# Nanobody variants against the iron-sulfur cluster insertion protein ErpA

Target, bacterial ErpA: METETPVLAVTEKAARKIRALAEKEGRPGAALRLRVVAGGCSGFSYELSFADGPEPDDHVIEVEGVRVLVDPRSAPIVRGSTLDFHDALLGGGLKVRNPQAVHECACGESFAI

Starting nanobody, numbered sequentially along the chain: DVQLVESGGGLVQAGGSLRLSCAASGFTLSKNYTYWGRQAPGKGREWVSDIMRKGGRKYYASSVKGRFTISRDNAKNTLYLQMNNLKPEDTALYYCVKNPGYYDLNPEVWGQGTQVTVSS

This is the structural model for those sequences.
Amino acid sequence: METETPVLAVTEKAARKIRALAEKEGRPGAALRLRVVAGGCSGFSYELSFADGPEPDDHVIEVEGVRVLVDPRSAPIVRGSTLDFHDALLGGGLKVRNPQAVHECACGESFAI
Amino acid sequence: DVQLVESGGGLVQAGGSLRLSCAASGFTLSKNYTYWGRQAPGKGREWVSDIMRKGGRKYYASSVKGRFTISRDNAKNTLYLQMNNLKPEDTALYYCVKNPGYYDLNPEVWGQGTQVTVSS
């Protein structure tokens, strides 16, 4: 009740892309896991992978019939971020936009698969 | 008072069937992500099946797909797991879990579970 900032917002465009990617990978219905890892030019980066379902204490975001999972260690780091999809030839794909980031570079912030 | 009470477990021979129930109180299943998990002897907890709050889409672990069916009765605030063609590797404590969800305000809640034992 106190702070109403969601762990992660997921756009409908991103959800549709996640579903399409899961089908392309032969894993229809798989959830997308977002994990923060050390690395990238800004000191950390986002790792996206498919999972069958939640692990204990995962945050589960349901959008357009897609589940997006955020582990409990990553949740405070990504709180307030938006997972979106950019339909562009260069720099496109699934992108995480964190309004609290003071420096981001395009080379390590997102990936599509 | 959030509570999850599982029932319907027991001893069954391989190939048999059981129907598990998870009665929820203190929250509504239609508004809270809730799933079936299990814990086999000597192993960690694993997710088995869930059902979306909106639209009712159902998902299953690959090891149970085609044999297990999840359902939800919103009027009874109860989650069900129909388990058919049971195998010895399905032996586990089965429990339902209310996920912390969109905000990190409440911890994950799970019931005491119901034991399913499948003999060969």
């Amino acid at each position: 009740m106190e702070t109403e900032t969601p762990v992660l917002a997921v756009t409908e465009k991103a959800a549709r892309k996640i579903r399409a990617l899961a089908e392309k990978e032969g894993r229809p219905g798989a959830a997308l896991r977002l994990r923060v890892v050390a690395g990238g030019c800004s000191g950390f980066s986002y790792e996206l992978s498919f999972a069958d379902g939640p692990e204990p204490d995962d945050h589960v975001i349901e959008v357009e019939g897609v589940r997006v999972l955020v582990d409990p260690r990553s949740a405070p780091i990504v709180r307030g971020s938006t997972l979106d999809f950019h339909d562009a030839l260069l720099g496109g794909g699934l992108k995480v936009r964190n309004p609290q980031a003071v420096h981001e570079c395009a080379c390590g912030e997102s990936f599509a698969i | 008072d959030v509570q999850l009470v599982e029932s319907g477990g027991g001893l069954v021979q391989a190939g048999g069937s059981l129907r598990l129930s998870c009665a929820a109180s203190g929250f509504t299943l239609s508004k809270n992500y809730t799933y079936w998990g299990r814990q086999a002897p000597g192993k960690g907890r694993e997710w088995v099946s869930d059902i979306m709050r909106k639209g009712g889409r159902k998902y299953y672990a690959s090891s149970v797909k085609g044999r297990f069916t999840i359902s939800r009765d919103n009027a009874k605030n109860t989650l069900y797991l129909q388990m058919n063609n049971l195998k010895p590797e399905d032996t586990a404590l089965y429990y339902c879990v209310k996920n912390p969800g969109y905000y990190d305000l409440n911890p994950e809640v799970w019931g005491q579970g119901t034991q399913v034992t499948v003999s060969s």

All structures and outcomes here are computed predictions, and none has been checked by experiment.

## Round 1: Met52→Leu

Met52, in CDR2 of the starting nanobody, rests against target Glu62 and Arg67. Replacing it with leucine is predicted to be beneficial, and the variant becomes the current lead. Leu52 keeps both contacts and adds target Gly65, while framework Arg45 loses touch with target Pro56. The shorter, branched side chain may fit this patch more snugly.

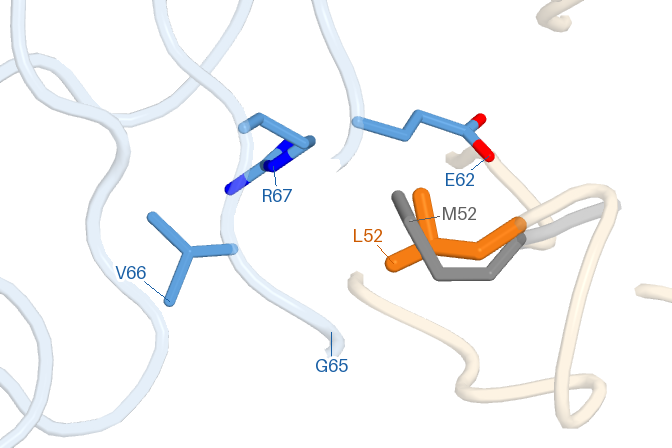
Met52→Leu beside target Glu62, Gly65 and Arg67, with the old side chain gray, the new one orange and target residues blue. The close-ups each come from a single predicted structure, whose polar contacts are dashed; only those that persist from model to model count as bonds in the text.

## Round 2: Leu52→Glu/Gly101→Asn/Pro107→His

Binder Leu52 contacts target Glu62, Gly65 and Arg67. In CDR3, Gly101 grazes target Val7, His59 and Val60, and Pro107 grazes target Asp57. The modelled interface deteriorates sharply, so the lead stays. The variant has no reliable placement on ErpA. Repulsion between Glu52 and target Glu62 is plausible, but the mutations cannot be judged separately.

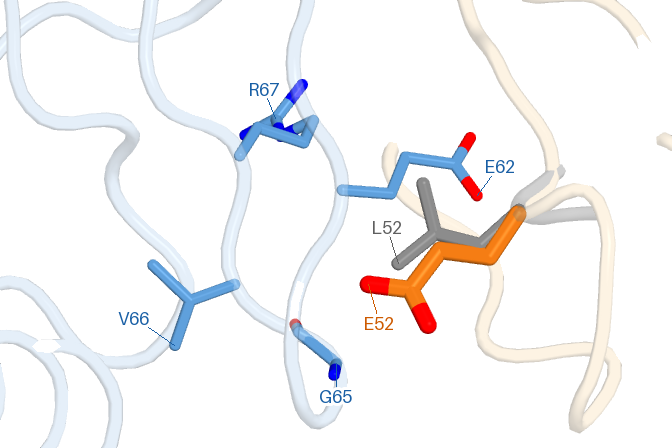
Leu52→Glu, overlaid on the lead's pose, near target Glu62, Gly65 and Arg67.

## Round 3: Tyr103→Ala

Tyr103 in CDR3 lies along the target's N-terminal Glu2, Glu4, Thr5 and Pro6. The mutation is predicted to be neutral and is not carried forward. Ala103 touches only target Glu4, while the backbone of binder Gly101 gains a hydrogen bond to target His59. That bond may offset the missing ring, or the ring may contribute little here.

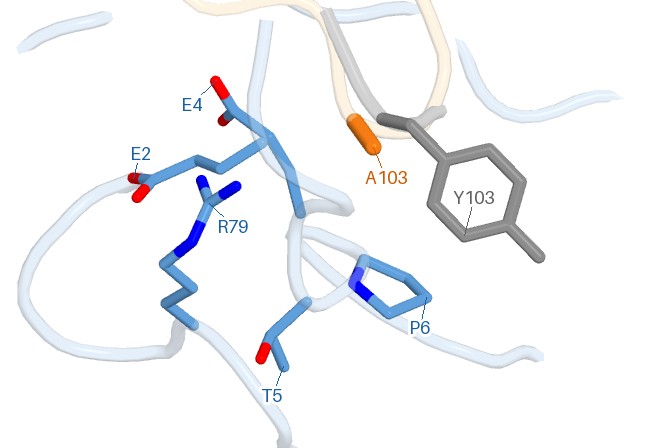
Tyr103→Ala with target Glu2, Glu4, Thr5 and Pro6.

## Round 4: Tyr33→Phe/Leu52→Glu/Asn99→Ser

Tyr33 in CDR1 touches target Pro54, Val60 and Glu62, and binder Leu52 also meets that glutamate. Asn99 in CDR3 contacts target Val60 and hydrogen-bonds to the target backbone at Asp58. This variant is a far poorer predicted binder and is dropped. Its position on the target is uncertain. Glu52 may again bring like charges together, though the lost hydroxyl at 33 and shorter side chain at 99 could also matter.

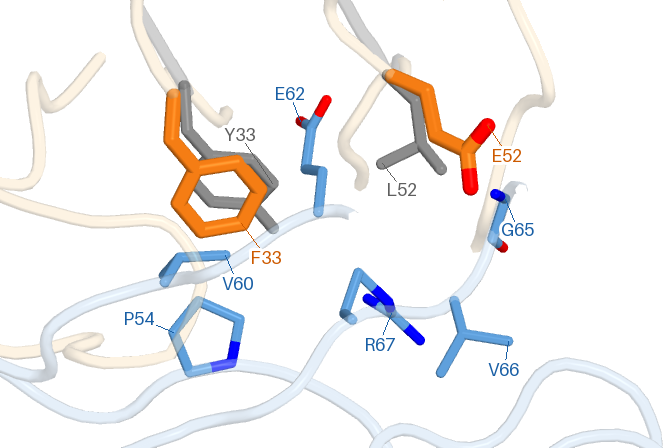
Tyr33→Phe/Leu52→Glu, overlaid on the lead's pose, near target Pro54, Val60, Glu62 and Arg67.

## Round 5: Leu52→Lys

Lysine replaces binder Leu52, which sits against target Glu62, Gly65 and Arg67. The change is predicted to be strongly deleterious, and leucine stays. No dependable complex emerges. Although lysine could in principle pair with target Glu62, it would also lie near target Arg67, which suggests that this spot prefers an uncharged side chain.

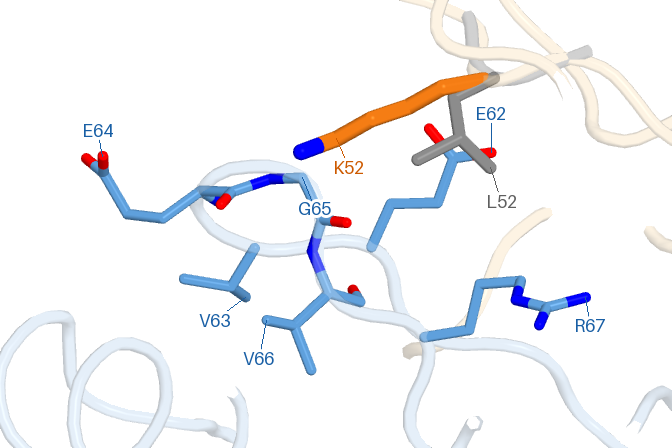
Leu52→Lys, overlaid on the lead's pose, beside target residues Glu62 through Arg67.

## Round 6: Tyr102→Val/Glu108→Asn

In CDR3, Tyr102 contacts target Pro6, Ala9 and Ile61 and pairs backbone to backbone with target Val7. Glu108 touches target Pro56 and Asp57, bonding to the latter's backbone close to its negative charge.

The modelled interface improves greatly, making this the current lead. Val102 retains the tyrosine's contacts except Ala9. Asn108 hydrogen-bonds to target Asp57 and the Pro56 backbone. Binder Val97 now reaches target Pro56, and binder Asn99 adds bonds to the target backbone at Glu55 and Pro56. Swapping an acid for an amide probably relieves repulsion, but either mutation could account for the gain.

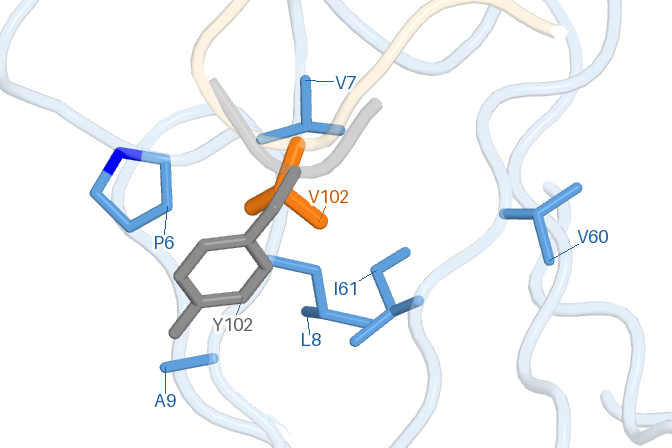
Tyr102→Val among target Pro6, Val7, Ala9 and Ile61.

## Round 7: Arg53→Asn/Tyr103→His/Asn108→Tyr

Arg53 in CDR2 makes a salt bridge and a backbone hydrogen bond with target Glu62. Binder Tyr103 runs along target Thr3 to Pro6, and Asn108 bonds to target Pro56 and Asp57. The result is a poorer predicted binder, which is set aside. Asn53 hydrogen-bonds to Glu62 without the charge pairing, His103 bonds to the target's Glu4 backbone but loses Thr3 and Thr5, and Tyr108 touches its neighbours without hydrogen bonds. Any of these losses may contribute.

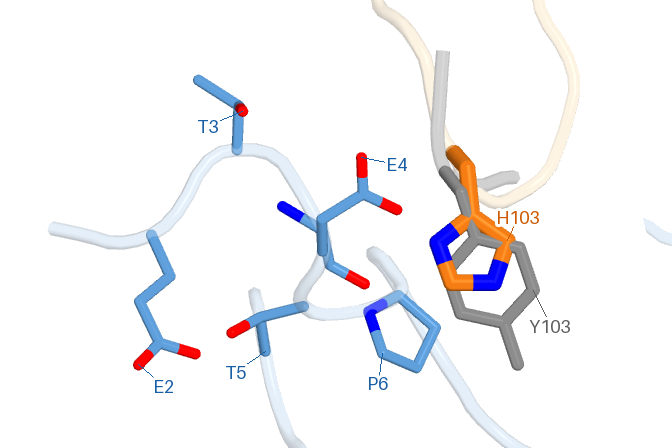
Tyr103→His alongside target residues Glu2 through Pro6.

## Round 8: Asp50→Glu/Tyr59→Thr/Asn99→His

In CDR2, Asp50 forms a salt bridge with target Arg67, while Tyr59 touches target Gly29 and Arg67 and bonds to the Gly65 backbone. Binder Asn99 bonds to the target backbone at Glu55, Pro56 and Asp58. Together the mutations are predicted to be highly deleterious, and the lead is unchanged. The nanobody cannot be placed with confidence. Disturbed contacts around Arg67 or crowding by His99 are possible causes.

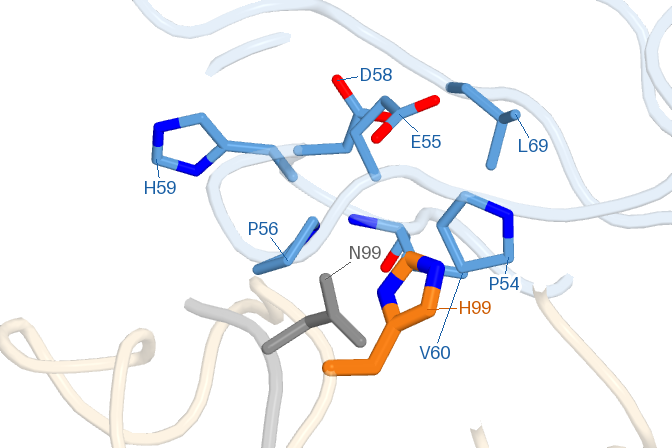
Asn99→His, overlaid on the lead's pose, near target Glu55, Pro56, Asp58 and Val60.

## Round 9: Asn99→Val

Binder Asn99 leans on target Val60 and hydrogen-bonds to the target backbone at Glu55, Pro56 and Asp58. With valine the modelled interface deteriorates, so the lead keeps asparagine. Val99 still meets Val60 but cannot make side-chain hydrogen bonds, a likely cost in this background. Binder Tyr33 also loses target Pro54 and Glu62, and binder Arg57 loses target Gly65, although the backbone of binder Lys54 gains a bond to Glu62.

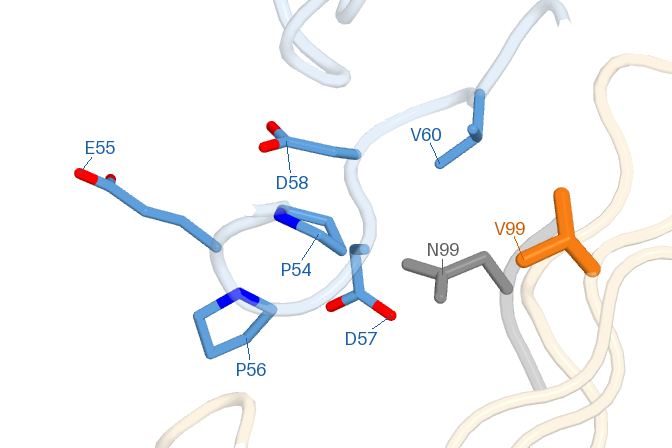
Asn99→Val with target Glu55, Pro56, Asp58 and Val60.

## Round 10: Leu52→Lys/Tyr59→His

Binder Leu52 and Tyr59 both contact target Gly65 and Arg67, with the leucine also reaching target Glu62 and the tyrosine target Gly29. The pair of mutations gives a much poorer predicted binder and is discarded. There is no trustworthy arrangement to inspect. Lys52 alone behaves the same way in round 5, so this says little about histidine at 59.

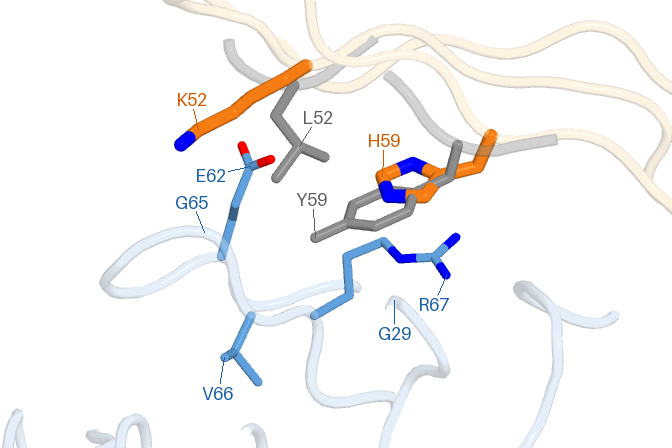
Leu52→Lys/Tyr59→His near target Gly29, Glu62, Gly65 and Arg67.

## Round 11: Arg57→Lys

Arg57 in CDR2 touches target Gly65 and sits near the similarly charged target Arg19. Lysine is predicted to be deleterious and is not kept. Lys57 remains close to Arg19 but no longer reaches Gly65, so it seems to retain the repulsion while giving up some packing.

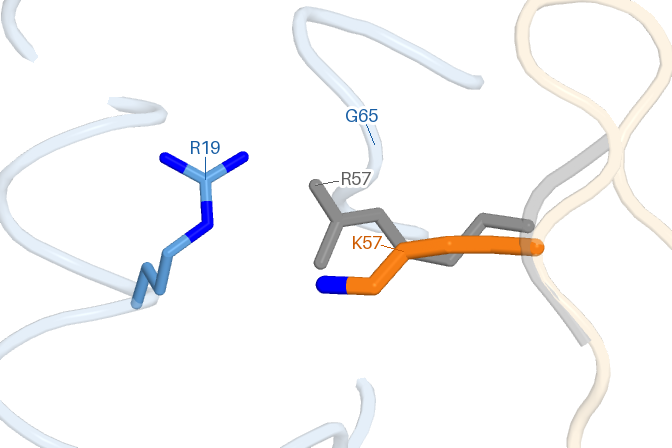
Arg57→Lys with target Arg19 and Gly65.

## Round 12: Tyr59→Asp/Tyr103→Ser

Binder Tyr59 engages target Gly29, Gly65 and Arg67, while Tyr103 covers target Thr3 to Pro6. The modelled interface deteriorates severely, and the lead stands. Asp59 forms a salt bridge with Arg67 but loses both glycines, and Ser103 only skims the target. Binder Arg53 and Arg57 gain bonds to the target backbone, whereas binder Tyr33, Arg57 and Val97 lose packing. The new polar contacts apparently fail to make up for the lost surface contact.

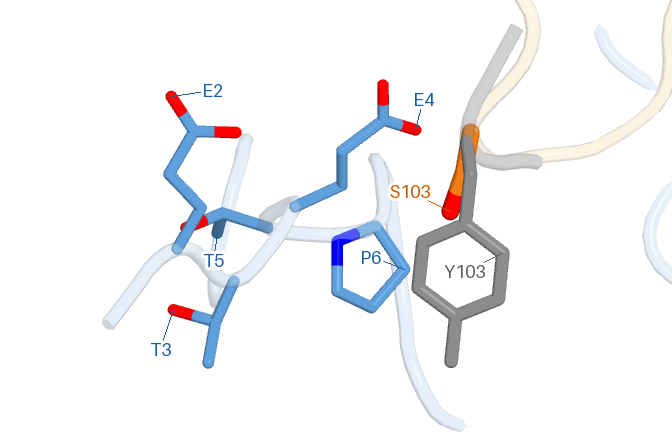
Tyr103→Ser alongside target residues Glu2 through Pro6.

## Round 13: Leu29→Ile/Tyr59→His/Asn99→Val

Leu29 in CDR1 has no consistent contact with ErpA. Binder Tyr59 meets target Gly29, Gly65 and Arg67, and Asn99 touches target Val60 while bonding to the preceding loop. The combination is a better predicted binder and becomes the current lead.

Ile29 also stays off the interface. Binder His59 still rests on target Gly29 and Arg67, with its hydrogen bond moving from the Gly65 backbone to that of Gly29. Val99 touches only target Val60. Binder Tyr103 and Leu105 gain backbone pairing with target Thr3 and Met1, respectively, while binder Val97 and Pro100 lose contacts. Since Val99 alone is unfavorable in round 9, the gain presumably depends on His59, Ile29 or their interplay with it.

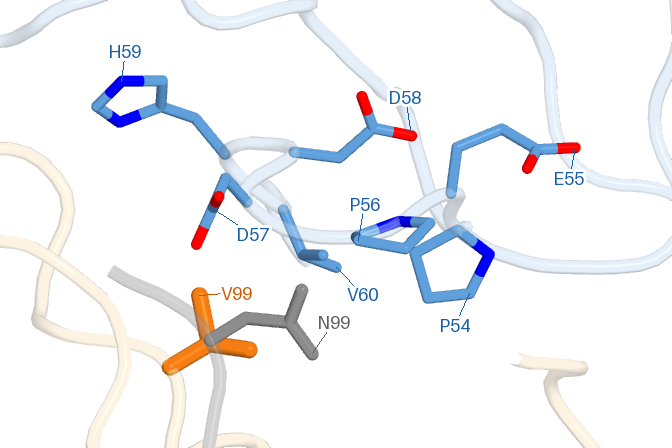
Asn99→Val beside target residues Pro54 through Val60.

## Round 14: Tyr33→Lys/Arg57→Asn

Binder Tyr33 now spans target Pro54, Val60, Glu62 and Arg67, and Arg57 lies near target Arg19. These mutations are predicted to be strongly deleterious and are dropped. The model finds no convincing docked position. Lysine may be a poor substitute for a ring lying on proline and valine beside an arginine, though an effect of Asn57 cannot be excluded.

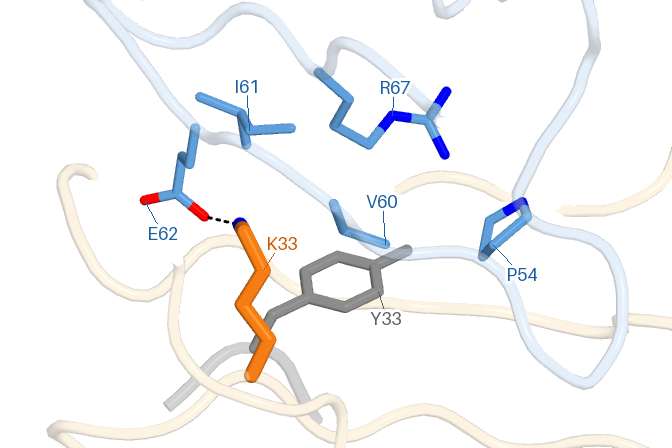
Tyr33→Lys with target Pro54, Val60, Glu62 and Arg67.

## Round 15: Tyr35→Asp/Leu52→Ile/Asp104→Ile

Tyr35 in CDR1 rests on target Pro54, and Leu52 on target Glu62, Gly65 and Arg67. Asp104 in CDR3 touches the like-charged target Glu2. A far poorer predicted binder results, leaving the lead in place. Its geometry is too uncertain for contacts to explain why. Charge beside Pro54 is one candidate, and isoleucine's different branching at 52 is another.

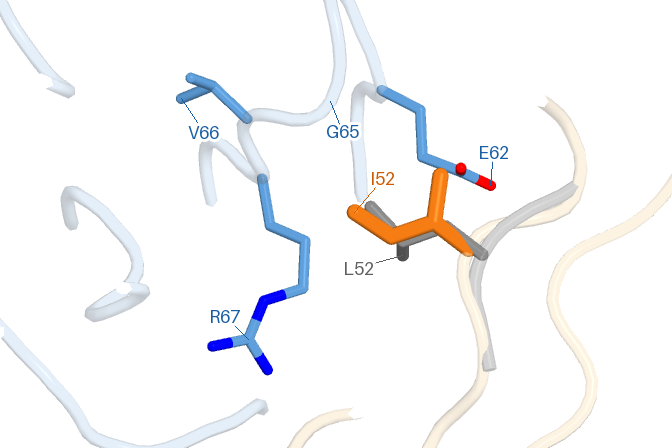
Leu52→Ile, overlaid on the lead's pose, near target Glu62, Gly65 and Arg67.

## Round 16: Arg53→Ser/Tyr103→Thr/Asn108→Met

Binder Arg53 pairs with target Glu62, Tyr103 covers target Thr3 to Pro6, and Asn108 now only brushes target Asp57 and Asp58. The modelled interface deteriorates, and the variant is not retained. Ser53 hydrogen-bonds to Glu62 without a salt bridge, Thr103 scarcely reaches Thr3, and Met108 lies against Asp57. Binder Leu105 loses its bond to target Met1. Both the missing charge pair and the reduced N-terminal contact may be responsible.

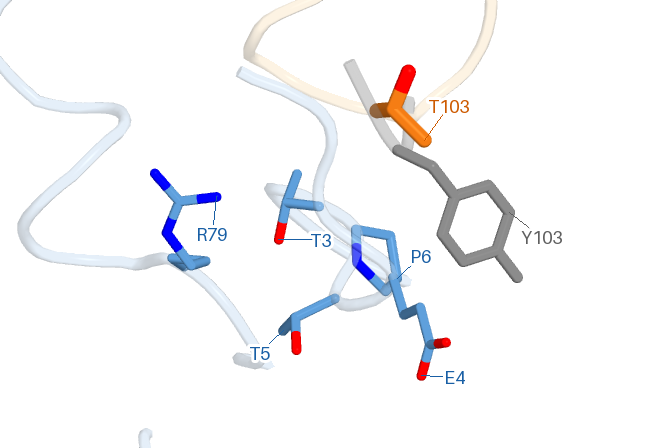
Tyr103→Thr with target Thr3, Glu4, Thr5 and Pro6.

## Round 17: Tyr35→Asp

Aspartate replaces binder Tyr35, which lies against target Pro54. This mutation is predicted to be severely deleterious, so tyrosine stays. No well-defined complex is obtained, probably because a short, charged group cannot replace an aromatic ring against proline. The change could suffice to explain round 15, leaving the effects of Ile52 and Ile104 unresolved.

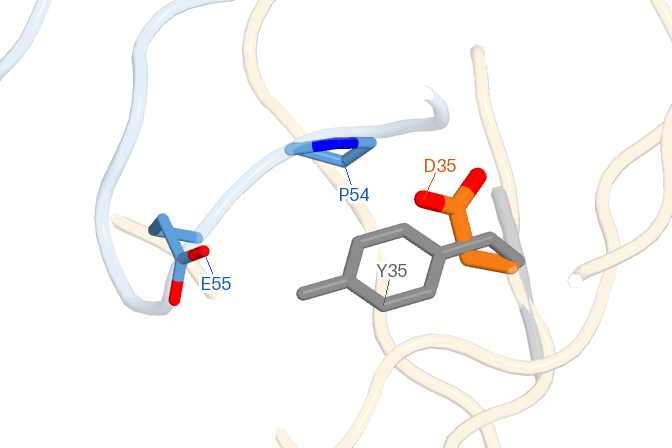
Tyr35→Asp, overlaid on the lead's pose, beside target Pro54 and Glu55.

## Round 18: Val99→Tyr

Binder Val99 contacts target Val60. Tyrosine here makes a poorer predicted binder, and the lead keeps valine. Tyr99 retains Val60 and adds packing and a hydrogen bond with target His59. However, binder Tyr33 loses target Arg67, and binder Tyr103 and Leu105 lose their backbone pairing with the target's N-terminus. The bulky ring may shift the loops enough to outweigh its local gains.

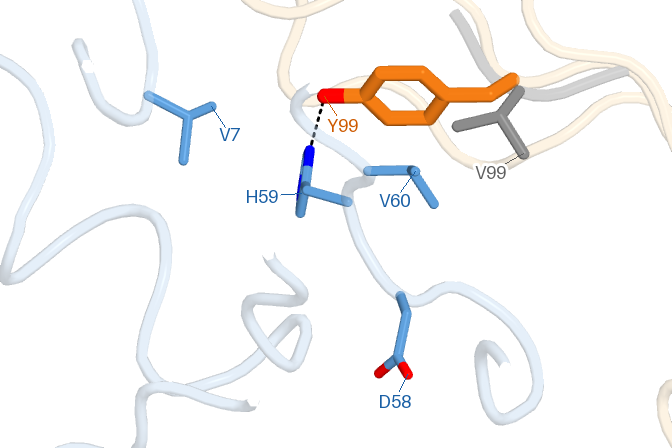
Val99→Tyr among target Val7, Asp58, His59 and Val60.

## The overall lead

The round 13 variant ranks highest and is a far better predicted binder than the start, with a confidently modelled interface. It carries Leu29→Ile/Met52→Leu/Tyr59→His/Asn99→Val/Tyr102→Val/Glu108→Asn.

Final sequence: DVQLVESGGGLVQAGGSLRLSCAASGFTISKNYTYWGRQAPGKGREWVSDILRKGGRKHYASSVKGRFTISRDNAKNTLYLQMNNLKPEDTALYYCVKVPGVYDLNPNVWGQGTQVTVSS

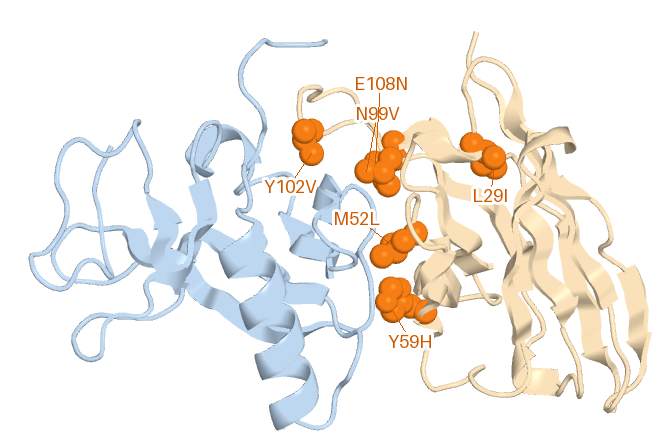
The final complex, with ErpA pale blue, the nanobody pale orange and side chains that differ from the start shown as orange spheres.

## What ErpA wants from a binder

The predictions favor hydrophobic and aromatic packing flanked by complementary charges. Leucine is the preferred residue among those tried at binder position 52, against target Glu62, Gly65 and Arg67. Beside it, binder Asp50 and Arg53 form salt bridges with target Arg67 and Glu62, respectively, and a histidine or tyrosine ring at 59 covers target Gly29 and Arg67. Binder Tyr33, Tyr35 and Trp47 gather around target Pro54. Of these positions, only 35 and 52 are tested by single mutations.

In CDR3, the models favor backbone pairing with the target's N-terminal segment through positions 102, 103 and 105, and valine at 102 together with a neutral amide at 108, near target Asp57. Position 99 suits a compact residue, asparagine or valine depending on the other mutations. The ring at 103 appears dispensable in the one background where it is tested alone.

The predictions argue against charge at 52, aspartate at 35, lysine for arginine at 57 and a bulky ring at 99, and less directly against lysine at 33. An added hydrogen bond or salt bridge is not expected to strengthen binding reliably when it costs existing packing or backbone pairing.